# Side-chain swaps in a nanobody against a HicB family protein

The target was a bacterial HicB family protein.

Target sequence: MITMRYGKYIASVEFDQQAGILYGEVTNLNDVVTFQGRSVSELEQALKESIESYLNACARFGKEPERPYTGVFQVRIRPEVHRWAVMAAQSEGKSLNKWVSEKLEEALKGEHRIANDQPVR

Starting nanobody, numbered sequentially along the chain: QVQLVESGGGLVQAGGSLRLSCAASGRDSNANVVGWFRQAPGKEREFVAAIIWFSGRTYYADSVKGRFTISRDNAKNTVYLQMNSLKPEDTAVYYCAAGEFFDRDGRPYFFEYWGQGTQVTVSS

All structures and binding outcomes here came from computer prediction, not from measurement.

## G56N/F101P

The binder's G56, in CDR2, had no stable contact, while F101, in CDR3, lay against target V33, S53 and Y54. The predicted outcome was a large loss of binding. No reliable pose emerged. Proline removes the aromatic ring and constrains the backbone, a plausible cause, though G56N may have contributed.

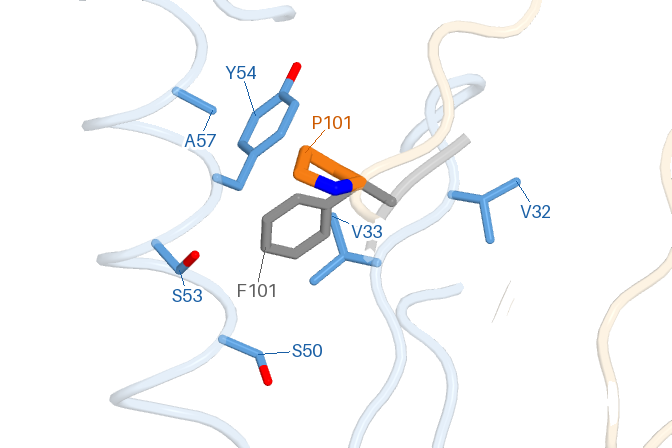
F101P near target V33, S53 and Y54, with the old side chain gray, the new one orange and target residues blue. These views use one predicted model apiece and draw its polar contacts as dashes; a bond that most other predictions lack is treated as absent in the text.

## Y59M/D103I

In CDR2, Y59 rested on target V32. In CDR3, D103 formed a salt bridge with target K63 but sat near the like-charged D31. Together, the swaps weakened the predicted interaction. M59 only grazed V32 and D117, and I103 lay against D31 and K63. Binder R104 also lost its salt bridge to target E66, so the cost may have been partly electrostatic.

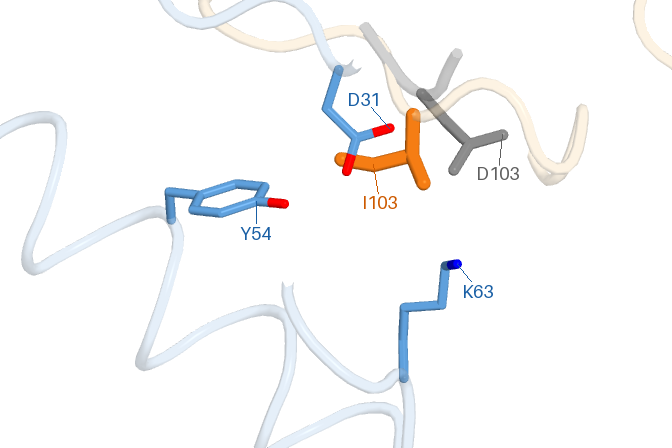
D103I with target D31 and K63.

## F54I/Y109A

CDR2's F54 touched target Y23 and Q36, and CDR3's Y109 touched F61 and K63. With both replaced, the modelled grip loosened. I54 met D16 and Y23, while A109 kept only F61, and binder F110 lost target C58. Alanine was probably too short to fill the tyrosine's place.

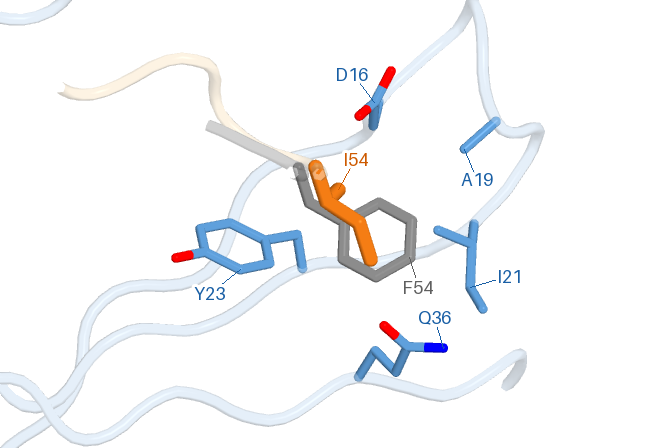
F54I among target D16, I21, Y23 and Q36.

## S29Y/F102Y/F110L

CDR1's S29 brushed target Q36. In CDR3, F102 lay on target V32, their backbones hydrogen-bonded, and F110 nestled against Y54, A57, C58 and K63. Predicted engagement of the target waned sharply. Y29 gained a backbone hydrogen bond to Q36 and Y102 kept the V32 contacts, but L110 hardly reached A57. Emptying that largely hydrophobic patch was the likeliest cause.

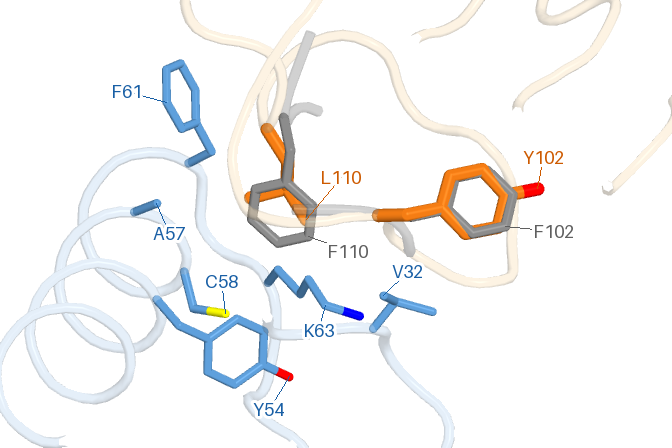
F110L and F102Y with target V32, Y54, A57, C58 and K63.

## S29N/F101I/D103K

This variant changed S29 beside target Q36, F101 on the V33/S53/Y54 patch, and D103, the partner of target K63. The model returned severely impaired binding. Without a credible pose, the contacts offered no explanation, though losing the ring or placing one lysine beside another could each have hurt.

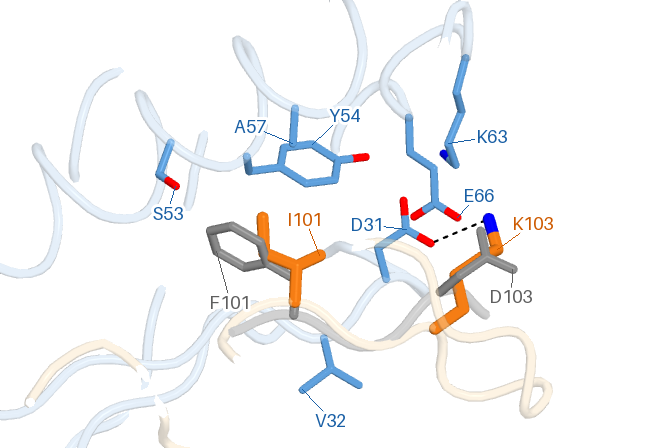
F101I and D103K near target D31, S53, Y54 and K63.

## I52Q/E100L

CDR2's I52 leaned on target V32, and CDR3's E100 skimmed T34, S50 and S53. The swaps rendered the binder far less sticky in the prediction. Its position on the target became uncertain. Both arguably mismatched their surroundings, putting a polar group beside valine and a greasy one among hydroxyls.

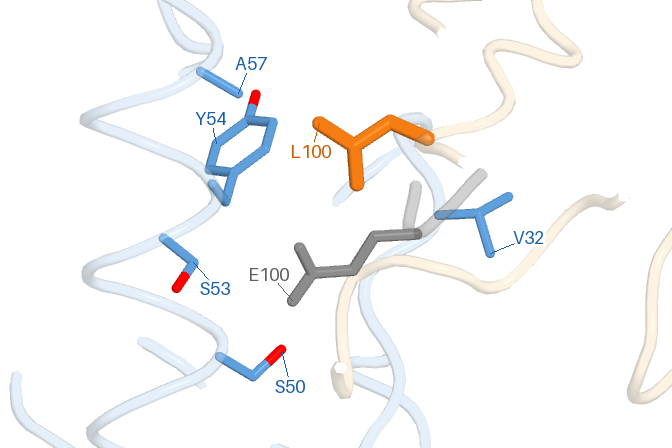
E100L near target S50 and S53.

## N32R/F54I

CDR1's N32 hydrogen-bonded to target T34, and F54 touched Y23 and Q36. The outcome was a predicted gain in binding, making this variant the current lead. R32 bonded to the T34 backbone, and I54 settled against I21 and Y23. Arginine's reach may suit an exposed strand backbone, and isoleucine the hydrophobic surface nearby. F54I had also accompanied Y109A in a losing variant, so neither swap could claim the credit alone.

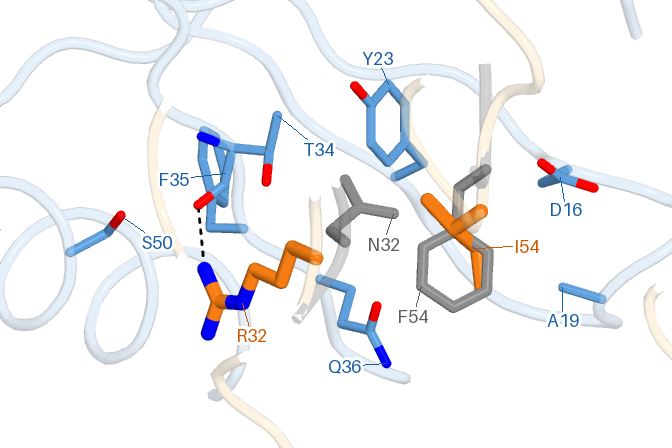
F54I and N32R with target Y23, T34 and Q36.

## Y59R/F110I

In the current lead, Y59 touched target V32 and A115, while F110 contacted Y54, A57, C58, F61 and K63. This pair greatly weakened the computed interaction. R59 found the backbone of target N30, but I110 retained only F61. As with leucine, an aliphatic side chain seemed unable to cover the ring's patch.

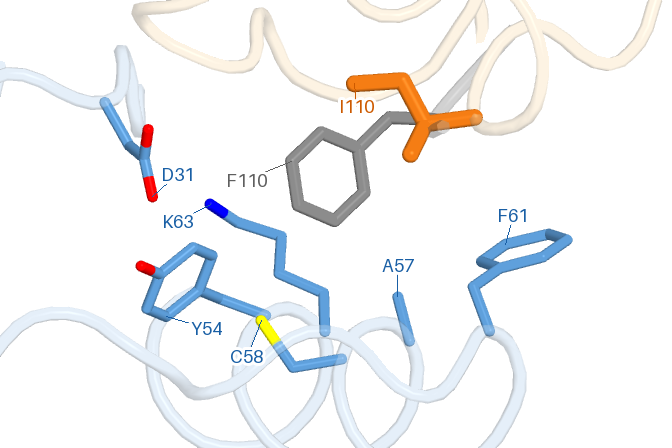
F110I with target Y54, A57, C58, F61 and K63.

## R57Y/F101Y/R104I

CDR2's R57 and CDR3's R104 formed salt bridges with target E25 and E66, respectively, and F101 lay on V33, S53, Y54 and A57. After these swaps, the predicted grip was much looser. Both bridges vanished. Y101 added hydrogen bonds to S53 and the S50 and Y54 backbones, but binder E100 lost its own bond to S53. The new bonds apparently could not repay those losses.

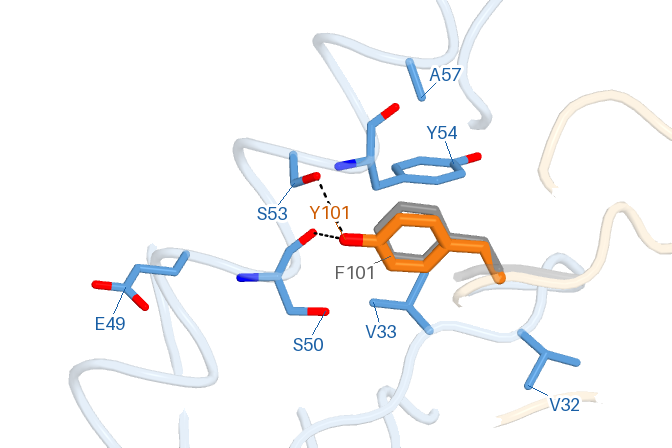
F101Y with target V33, S50, S53, Y54 and A57.

## D103S/R107P/E112D

All three sites were in CDR3. D103 sat between target D31 and K63, R107 had no lasting contact, and E112 grazed F61. Modelled engagement intensified, and this variant became the current lead, retaining R32 and I54.

S103 hydrogen-bonded to D31, and D112 formed a salt bridge with target R60. P107 made no steady contact, and binder R104 no longer did either. Serine plausibly turned a repulsion into a bond, which isoleucine and lysine would not readily do, while proline may have stiffened the loop. Their separate contributions remained unknown.

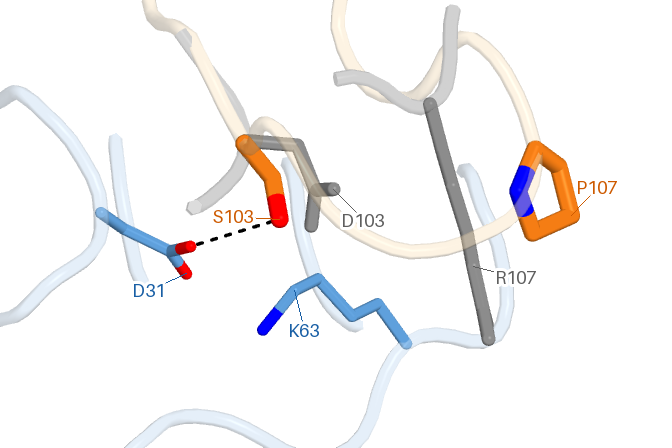
D103S and R107P with target D31 and K63.

## V33L/F111Y

The binder's V33, in CDR1, had no stable target contact, and CDR3's F111 only brushed target F61. The model indicated heavily impaired binding. Neither new residue engaged the target, and binder I54 lost target Y23. Direct contacts explained little, though the original residues might have supported the loops from within.

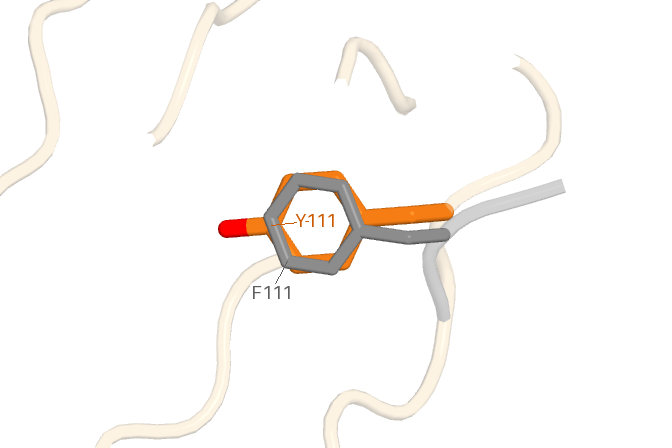
F111Y, with no target residue close enough to draw.

## F102Y/R104K/Y109R

F102 held target V32, R104 had no steady partner, and Y109 lay on F61 and K63. The three swaps made the binder less sticky, as modelled. Y102 preserved its contacts, K104 grazed D31, and R109 touched and hydrogen-bonded to F61 but left K63. The bridge from binder D112 to target R60 also disappeared. A positive charge at 109 may fit poorly near K63 and R60.

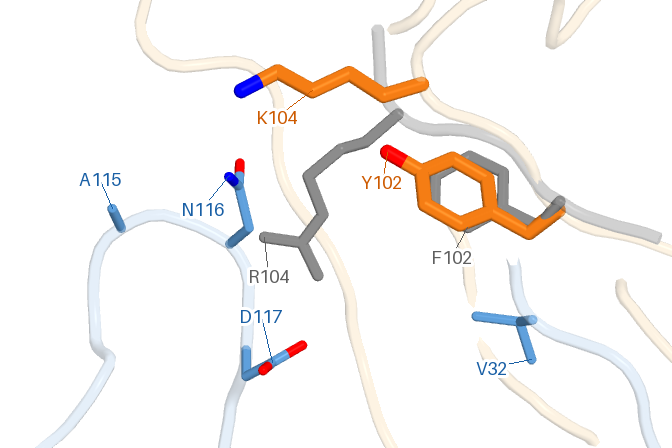
F102Y and R104K with target V32, A115, N116 and D117.

## A31V/I52L/Y109V

CDR1's A31 had no regular contact, I52 touched target V32, and Y109 spanned F61 and K63. The result was a loss of predicted binding. V31 stayed unengaged and L52 kept V32, but V109 reached only F61, and binder R32 lost its bond to target T34. Shortening 109 again looked costly.

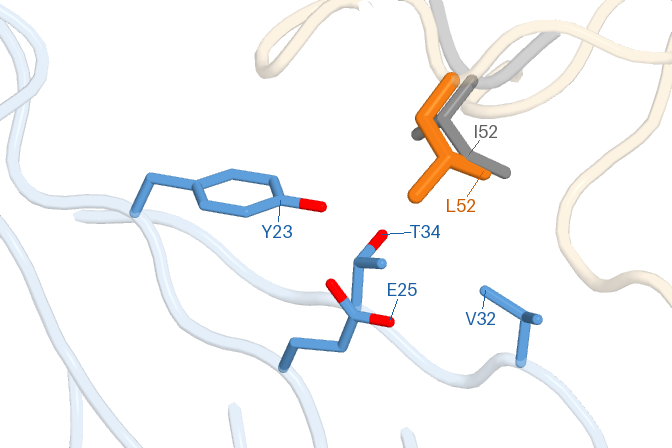
I52L with target Y23, E25, V32 and T34.

## R32M/I52V/F111Y

Binder R32 bonded to the target's T34 backbone, I52 rested on V32, and F111 skimmed F61. Changing them weakened the predicted interaction considerably. The pose shifted, leaving M32 grazing Q36, V52 against Y23 and Y111 unengaged. Methionine cannot supply arginine's hydrogen bond, although F111Y, shared with another large loss, was also suspect.

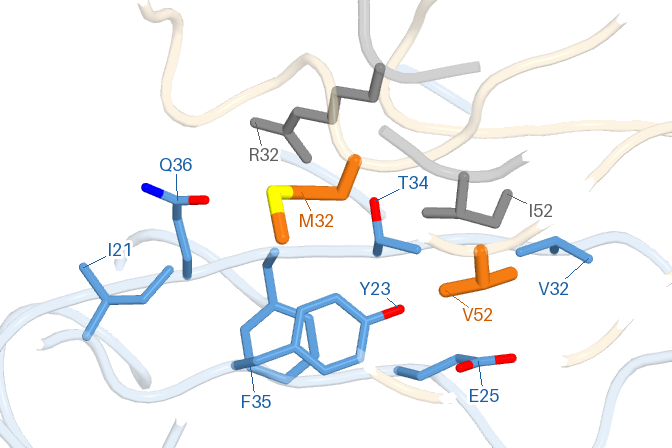
I52V and R32M with target Y23, V32, T34 and Q36.

## A31V/E100Q/Y109V

Binder A31 had no steady partner, E100 hydrogen-bonded to target S53, and Y109 covered F61 and K63. The computed grip slackened. V31 added no contact, Q100 merely brushed S50 and S53, and V109 again missed K63. Glutamate may accept serine's hydrogen bond better than glutamine, but the two swaps shared with an earlier loss could also account for the result.

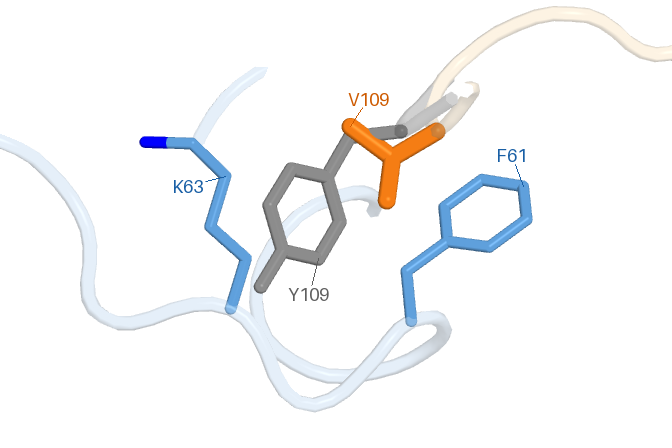
Y109V with target F61 and K63.

## F101L/F102V

F101 lay against target V33, S53, Y54 and A57, with F102 next door on V32. Predicted engagement fell steeply, and no dependable pose remained. Removing two adjacent rings probably stripped away much of the interface's hydrophobic center.

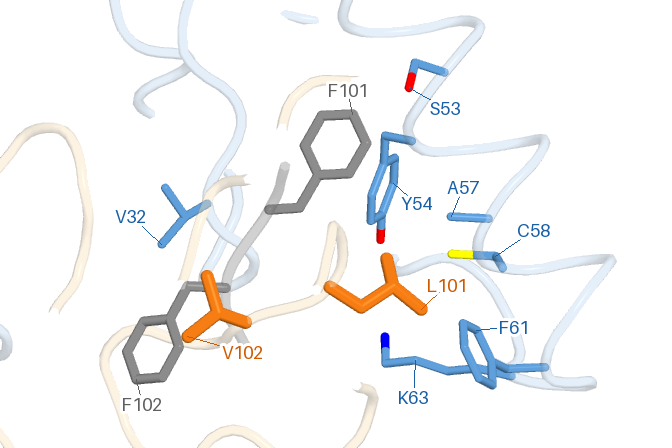
F101L and F102V with target V32, S53, Y54 and A57.

## I54L/D112P

Binder I54 touched target I21 and Y23, and D112 paired with R60. The model gave much poorer binding. L54 kept only I21, and P112 had no stable contact. The lost salt bridge, proline's backbone constraint or leucine's different branching could each have contributed.

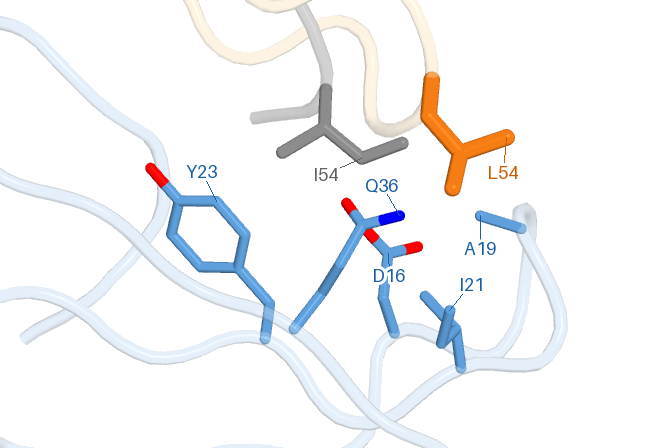
I54L with target I21 and Y23.

## R32K/I54M

R32 bonded to the target's T34 backbone, and I54 sat on I21 and Y23. These swaps left the binder about as sticky in the prediction, and the current lead stayed. K32 and M54 reproduced those contacts, although the pose shifted and binder Y59 traded target V32 for V120. A long hydrogen-bond donor and a flexible hydrophobic side chain seemed adequate substitutes.

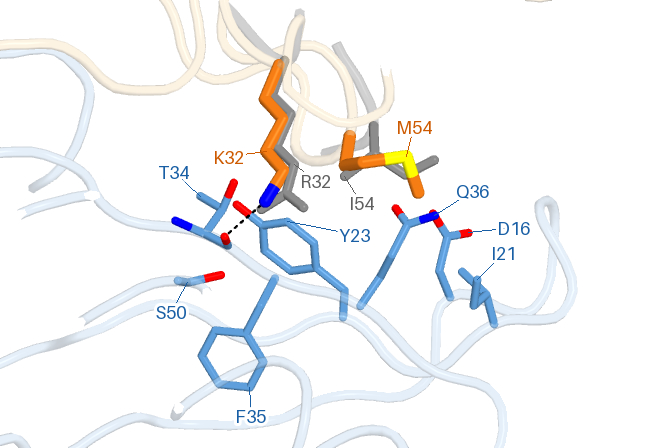
I54M and R32K with target I21, Y23 and T34.

## What the predictions favor

The best design overall carried N32R/F54I/D103S/R107P/E112D. It was predicted to bind better than the start, with a confidently modelled interface.

Final sequence: QVQLVESGGGLVQAGGSLRLSCAASGRDSNARVVGWFRQAPGKEREFVAAIIWISGRTYYADSVKGRFTISRDNAKNTVYLQMNSLKPEDTAVYYCAAGEFFSRDGPPYFFDYWGQGTQVTVSS

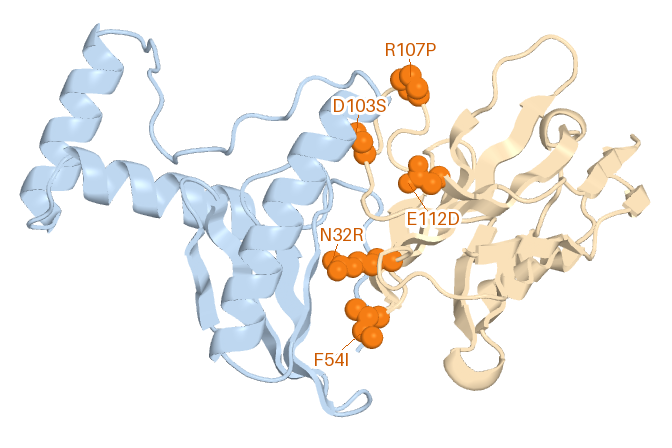
The final complex, with the target pale blue, the binder pale orange and side chains differing from the start as orange spheres.

Because swaps always came in groups, the preferences at single positions are inferences. The predictions favor an aromatic CDR3 core: F101 against target V33, S53, Y54 and A57, F102 on V32 with their backbones bonded, Y109 across F61 and K63, and F110 against Y54, A57, C58 and K63. In CDR2, they favor I52 and Y59 on target V32, and isoleucine or perhaps methionine at 54 against I21 and Y23.

Around that core, the models favor matched polar partners: arginine or lysine at binder 32 for the target's T34 backbone, R57 for E25, E100 for S53, serine at 103 for D31, and aspartate at 112 for R60.

They argue against non-aromatic residues at 101, 109 or 110, and against giving up the salt bridges at 57 and 112. The binder's V33 and F111 also seem best left alone, despite having little or no contact with the target.